# Designing a nanobody against a phage terminase small subunit

The target, a phage terminase small subunit from Enterobacterales, possibly a single domain: REQPEQAAREGGSVRHASGDDLMLLQLAEDRRRLKGVQSTVKKAEIKVELLPKYAAWAEGVLAAGGAQQDDVLMYVMLWRIDAGDYAGALEIGRHALRHGWVMPLGNRN

The starting nanobody: QVQLQESGGGVVGPGGSLRLACAFSGRIFSIEMVAWFRQTPGEERDFVAAIIGEDGSPSYGDFVEGRFTITRDNAKNTVNLQMNFLKPEDTADYYCAAFAQDSTGKFKDYWGQGTQVTVSS

Here is the predicted structure of the unmutated complex.
């Protein structure tokens, strides 16, 4: 459950290839769960529940400091905003803006 | 279409102050985050400051050292950067950027064209 060392893996170079990452699979499943929820309040509550699963990954990608686009972190940033974790969202957001990361397409689920 | 326009740049002596503004125009449903960056030719962008959410939680780059303050003015649709105790190394083009929803509800990132700040001795 606690996996800080996995978040520190090699600058995310293995992770920049879309679609072959276990984190992308986890994200797709969690997004599917959120898409089935109508209430914005309930979506926010679910995001609070889901976010811990991404924390070690986010910490590792940010600590590596690479400019490489990470789509998982773009959704984690939006979910942290919705969950009221503004400090955590700013950590991702300033990195994404510094390196020109592109926002995910469509709605922010 | 959402547009960002910076203003307030100029020439100032060391120790002086400037106030930058980032003005938003167009149909904006939600601005989630606004950040200021600076860049000198041939260098990477430096993060200066960001503000997020309706409550306006700020964050600053380490080099700021308490000299700058970012604020949001929802009535004027602006985000301002008050820069005090300016040093020659603060000379740069200053850019604002935002993550916001447009009038169709799509979440996008937006950038201004920059405003020059020159601190000369």
């Amino acid at each position: 459950r606690e996996q800080p060392e996995q978040a520190a893996r090699e600058g995310g170079s293995v992770r920049h290839a879309s679609g072959d990452d276990l984190m992308l699979l986890q994200l797709a499943e969690d997004r599917r769960r959120l898409k089935g929820v109508q209430s914005t309040v309930k979506k926010a509550e679910i995001k609070v529940e889901l976010l811990p699963k991404y924390a070690a990954w986010a910490e590792g990608v940010l600590a590596a400091g690479g400019a490489q686009q990470d789509d998982v972190l773009m959704y984690v940033m939006l979910w942290r905003i919705d969950a009221g974790d503004y400090a955590g969202a700013l950590e991702i957001g300033r990195h994404a803006l510094r390196h020109g990361w592109v926002m995910p397409l469509g709605n922010r689920n | 279409q959402v547009q960002l326009q910076e203003s307030g740049g100029g020439v100032v002596g060391p120790g002086g102050s400037l106030r930058l503004a980032c003005a938003f125009s167009g149909r904006i449903f939600s601005i989630e985050m606004v950040a200021w960056f600076r860049q000198t030719p041939g260098e990477e962008r430096d993060f200066v400051a960001a503000i997020i959410g309706e409550d306006g939680s700020p964050s600053y780059g380490d080099f700021v050292e308490g000299r700058f303050t970012i604020t949001r003015d929802n009535a004027k649709n602006t985000v301002n950067l008050q820069m005090n105790f300016l040093k020659p190394e603060d000379t740069a083009d200053y850019y604002c950027a935002a993550f916001a929803q447009d009038s169709t509800g799509k979440f996008k990132d937006y950038w201004g064209q920059g405003t020059q700040v020159t601190v000369s001795s």

The site is a largely hydrophobic helical surface, running from target M74 to R98, and the loop that follows it. Numbering is sequential along each chain, without an antibody scheme, and all mutations are in the binder. Every structure and outcome here is computed, not measured. Each mutant is built on the best design so far and compared with it.

1. I52Y, F107L and K108Y alter CDR2 and CDR3. I52 rests against target I81, Y86, A89 and L90, F107 against target L78 and M103, and K108 grazes that methionine. Would skipping this mutant mean missing a better binder? No, predicted binding declines. The mutant has no reliable pose, so crowding by the larger Y52 is only a guess.

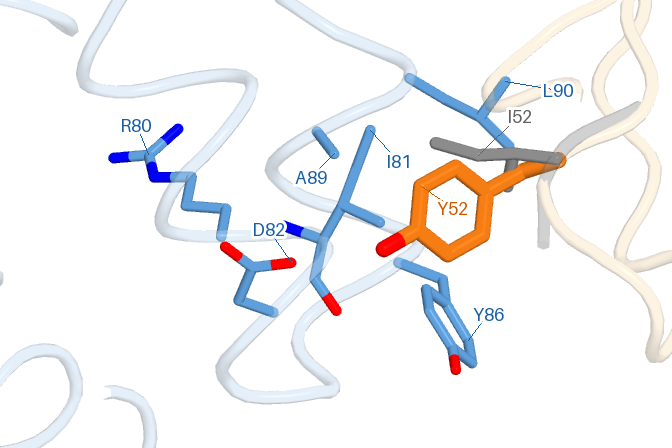
I52Y overlaid on the earlier pose near target I81, Y86 and L90, with the old side chain gray, the new one orange and target residues blue. Each close-up shows one of several predicted models, with close polar atoms joined by dashes; the discussion ignores those that don't recur across predictions.

2. In CDR1, E32 forms a salt bridge with target R108 and M33 lies on target L90 and G93; Q101 in CDR3 brushes target R108. What do E32Y, M33A and Q101F do to the interaction? They are predicted to loosen it. The pose is uncertain, but alanine may leave a hydrophobic gap at 33.

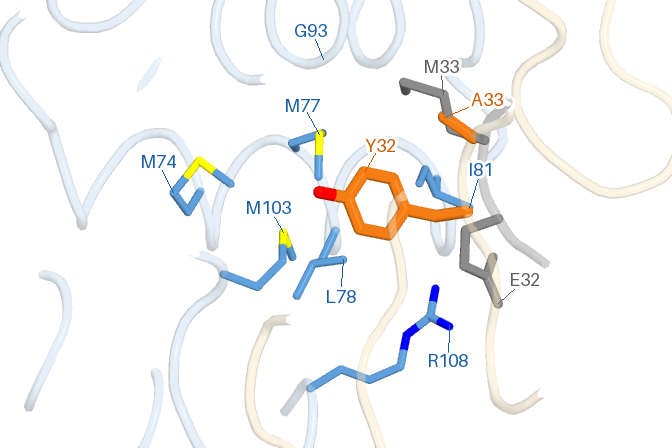
E32Y and M33A overlaid on the earlier pose near target I81, G93 and R108.

3. E32Y and F107L return with I51L and S59L in CDR2. I51 has no lasting contact, while S59 touches target L90 and hydrogen-bonds to target R94. What happens to affinity? Predicted affinity drops sharply, and no trustworthy pose emerges. Leucine cannot make the serine's side-chain hydrogen bond, which may contribute.

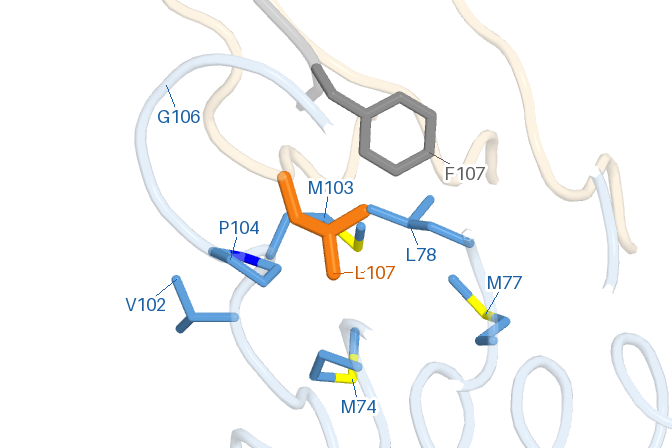
F107L overlaid on the earlier pose near target M74, L78 and M103.

4. E32F and F107W change the partners of target R108, L78 and M103, while D55M and G105H replace residues that skim target Y86 and N107. Do they help, hurt or do neither? They hurt predicted binding. With no dependable pose, the contacts cannot say why.

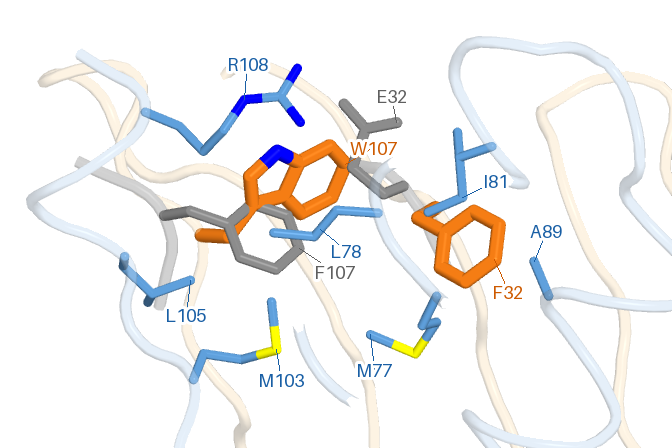
F107W and E32F near target L78, M103 and R108.

5. P58T changes a CDR2 residue with no steady contact, F107L again trims the ring on target L78 and M103, and D109N neutralizes a CDR3 residue just reaching target W101 and M103. In brief, what of binding? It is predicted to improve, and all three carry forward. L107 keeps both partners, and N109 hydrogen-bonds to the backbone of target W101. T58 grazes target L90, and binder D55 settles against target Y86. The amide may suit this site because it can donate a hydrogen bond, unlike aspartate.

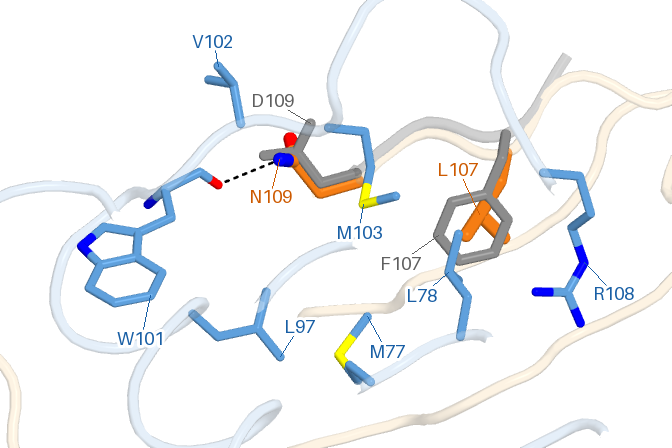
F107L and D109N near target L78, W101 and M103.

6. E32L, D55Y and N109Y replace the partners of target R108, Y86 and W101, and A97M enlarges a CDR3 residue barely reaching target L97. True or false: binding changes very little? False; predicted binding deteriorates greatly. The pose is unresolved, though losing three polar side chains and crowding position 97 could both matter.

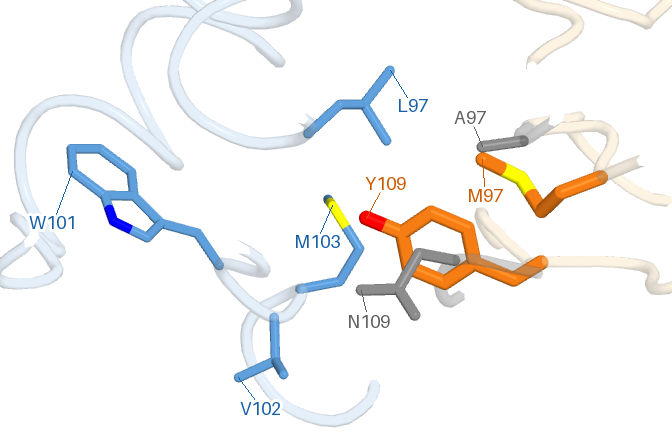
N109Y and A97M near target L97, W101 and M103.

7. I52Y returns at target I81, Y86 and L90, with T58I at the edge of target L90 and N109L at the hydrogen bond to target W101. Would omitting this mutant cost us a better binder? No, it is predicted to bind far worse. No pose is convincing, but leucine could not reproduce the amide's hydrogen bond.

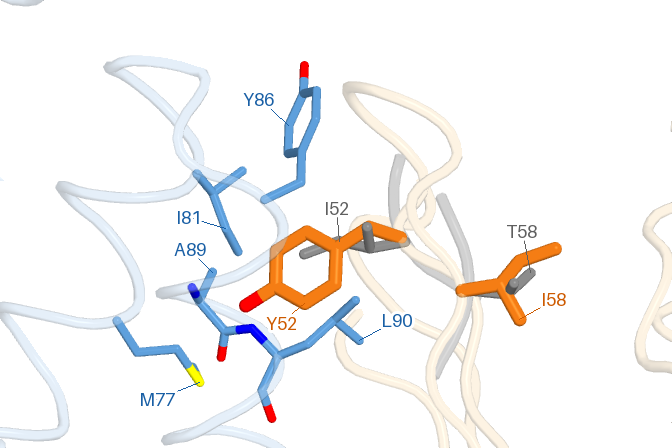
I52Y and T58I overlaid on the earlier pose near target I81, Y86 and L90.

8. E32R reverses the charge facing target R108. In CDR3, T104R changes a residue without steady contact, and K106P one that brushes target G106. How does the interaction respond? It tightens in the prediction, and all three are kept. R32 lies against target I81 and forms a salt bridge with target D82, so its long, charged side chain plausibly serves twice. R104 finds no partner, and P106, grazing target N107, may stiffen the loop.

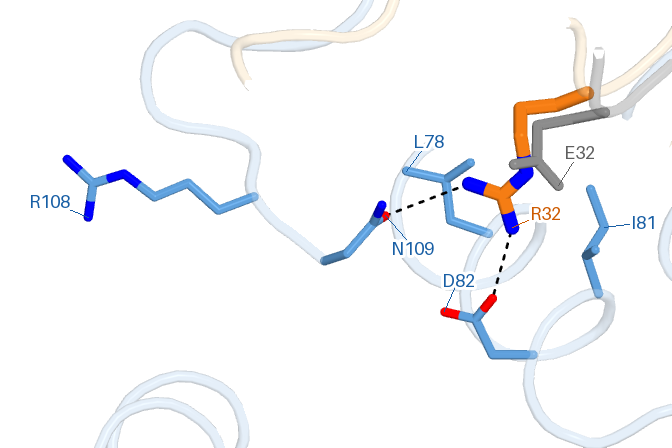
E32R near target I81, D82 and R108.

9. M33 now covers target L90, G93 and L97, and F99 in CDR3 covers target M74, M77, A96 and L97. What do M33I and F99L do to affinity? They lower it, as modelled. I33 shifts to target M77, I81 and L90, while L99 retains only target M77 and L97. In this setting the pair may fill the surface less well.

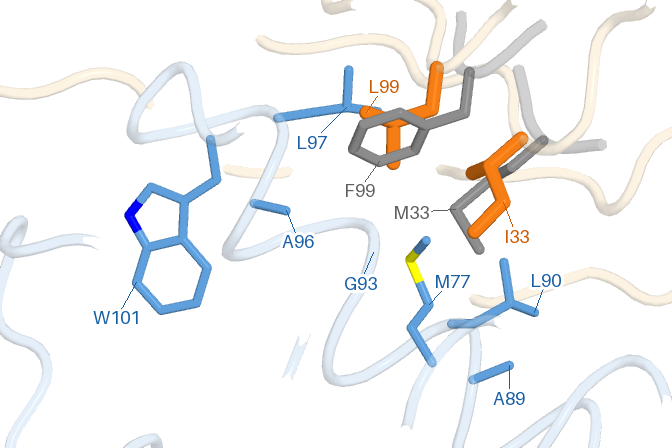
F99L and M33I near target M77, L90 and L97.

10. S57R changes a CDR2 residue on target Y86, F99Y adds a hydroxyl to the ring on target M74, M77, A96 and L97, and L107R puts a charge by target L78 and M103. Helpful, harmful or neutral? Very harmful to predicted binding. Yet all three keep their partners, and Y99 adds a hydrogen bond to the backbone of target W101. The contacts do not explain the loss; burying polar groups in a greasy patch might.

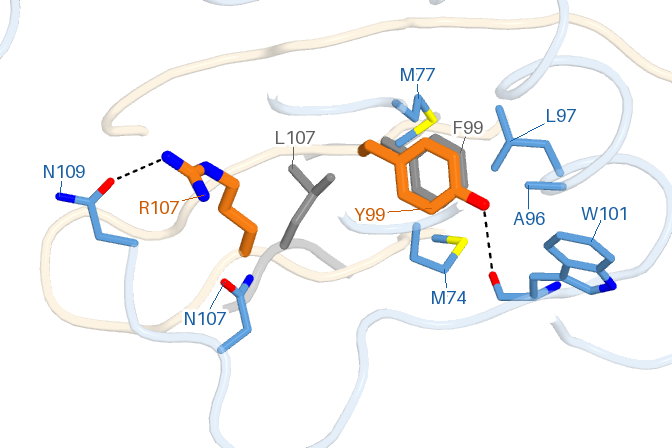
F99Y and L107R near target M74, M77 and W101.

11. M33L and D55G alter the residues on target L90, G93, L97 and Y86. A98E and P106L change light contacts with target L97 and N107. The effect on binding, briefly? A severe predicted impairment, without a credible pose. A carboxylate at 98 may be unwelcome beside the target's leucine.

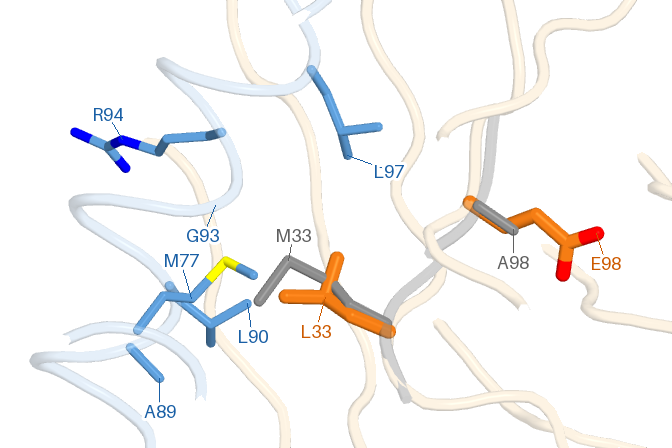
M33L and A98E near target L90, G93 and L97.

12. R32V shortens the partner of target I81 and D82, while T58L and A97I enlarge residues that skim target L90 and L97. True or false: binding stays much the same? False; it is predicted to fall steeply. The pose is doubtful, but valine cannot form the salt bridge, and position 97 may again lack room.

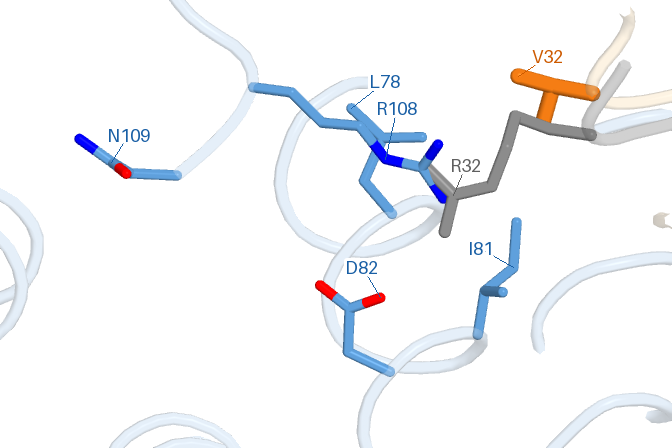
R32V near target I81 and D82.

13. I52L reshapes the side chain on target I81, Y86 and L90, and K108W changes one with no steady contact. Would passing over this mutant mean missing a better binder? Yes, predicted binding improves, and both stay. L52 keeps the same partners and W108 has none. Binder E54 takes over from S57 against target Y86, hinting at a better-seated CDR2, though the contacts say little more.

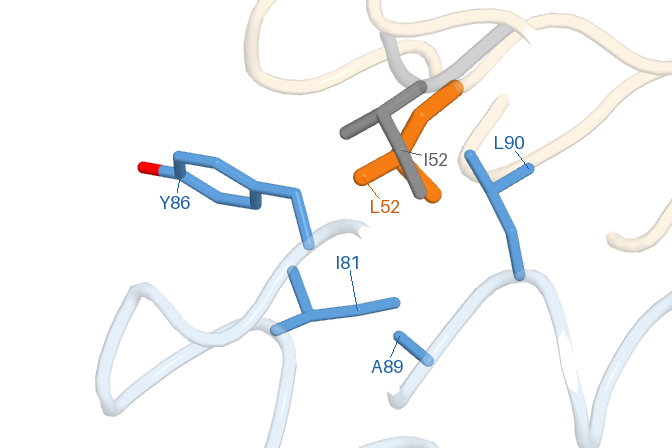
I52L near target I81, Y86 and L90.

14. M33I and F99L return, with M33 on target L90, G93 and L97, and F99 on target M74, M77, G93, A96 and L97. They come with S30R and A100V, at positions lacking steady contact. What becomes of the interaction? It is predicted to tighten greatly, and all four carry forward. I33 now keeps methionine's partners, while L99 touches only target M77 and L97. Binder R32 gains target L78, and binder P106 gains target P104 and G106. R30 and V100 make no lasting contact but may reshape the loops. Compared with mutant 9, the pair's effect seems to depend on its surroundings.

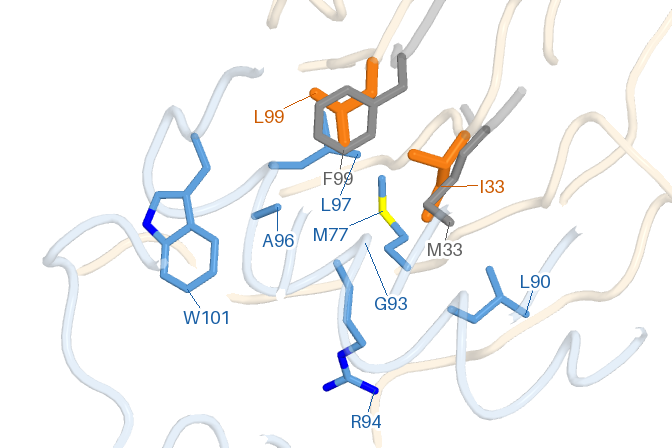
F99L and M33I near target M77, G93 and L97.

15. R32 rests on target L78, I33 on target L90, G93 and L97, and G105 shares a backbone hydrogen bond with target N107. What do R32T, I33L and G105E do to affinity? They cut predicted affinity heavily. T32 only grazes target I81, L33 loses target L90, and E105 loses the hydrogen bond. Binder W108 also gives up a contact it had acquired with target P104, suggesting that CDR3 loosens its grip.

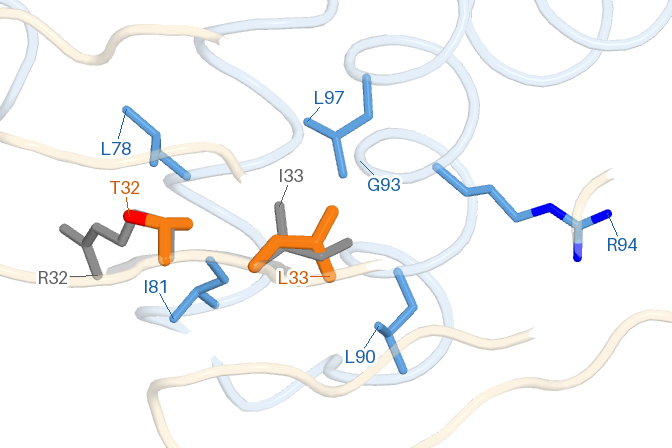
I33L and R32T near target L78, I81 and L90.

16. A35I enlarges a residue that brushes target L97, E54I replaces one on target I81 and Y86, and L99V shortens one on target M77 and L97. Is that a help, a hindrance or neither? A major hindrance to predicted binding. No pose can be trusted, though I35 may crowd the helix while V99 falls short of it.

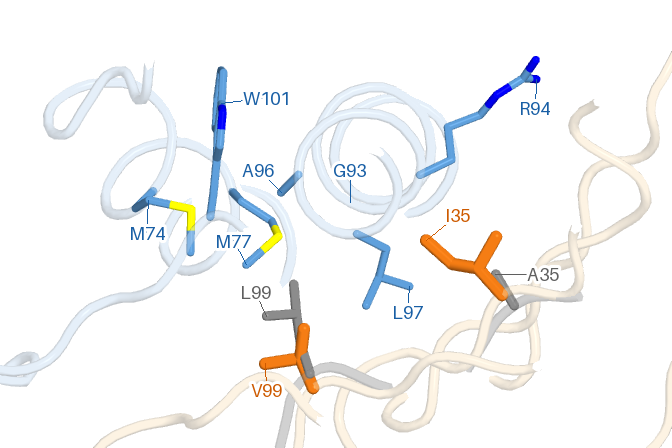
L99V and A35I overlaid on the earlier pose near target M77 and L97.

17. R32K and I33L alter the contacts with target L78, L90, G93 and L97, while L52F and E54G alter those around target I81 and Y86. In short, how does binding fare? Far worse in the prediction, with no settled pose. A ring at 52 may fit poorly, as suspected for tyrosine, but four simultaneous mutations leave the cause open.

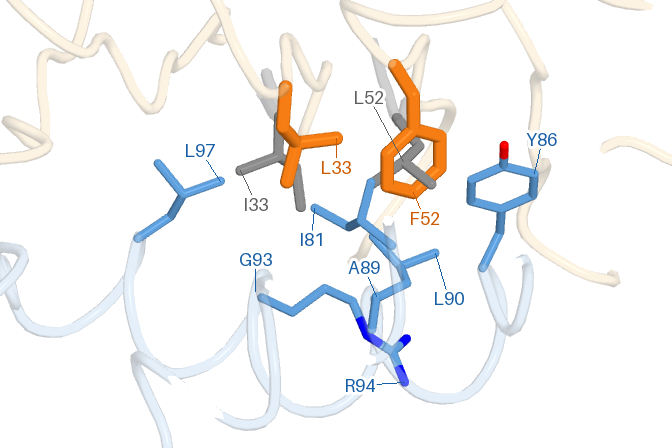
L52F and I33L near target I81, Y86 and L90.

The best design is mutant 14, predicted to bind far better than the start and with a confidently modelled interface: QVQLQESGGGVVGPGGSLRLACAFSGRIFRIRIVAWFRQTPGEERDFVAAILGEDGSTSYGDFVEGRFTITRDNAKNTVNLQMNFLKPEDTADYYCAALVQDSRGPLWNYWGQGTQVTVSS

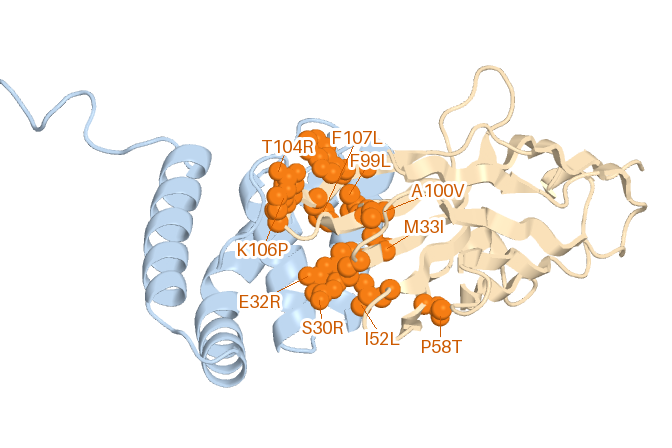
The final complex, with the target pale blue, the binder pale orange and side chains that differ from the start as orange spheres.

What does this target want? On its helices, the predictions favor medium-sized aliphatic side chains: binder I33 on target L90, G93 and L97, L52 on target I81, Y86 and L90, and L99 on target M77 and L97. Around them, binder R32 rests on target L78, E54 and D55 on target Y86, and S59 hydrogen-bonds to target R94. The unchanged framework also contributes: F37, F47 and W111 lie against target R94, L97 and R98, E44 forms a salt bridge with target R98, and R45 adds a backbone hydrogen bond to it.

Along the target's loop, the predictions favor a closely fitted CDR3. Binder G105 and L107 make backbone hydrogen bonds with target N107 and M103, L107 also touches target M74, and P106 and W108 flank target P104. A small amide, binder N109, bonds to the backbone of target A96, L97 and W101.

The predictions argue against aromatic rings at binder 52, leucine at 33, larger residues at 35 and 97, charge at 98 or 107, and replacing R32 or N109. Since no mutation is tested alone, these are leanings, and a change that disappoints in one setting may still succeed in another.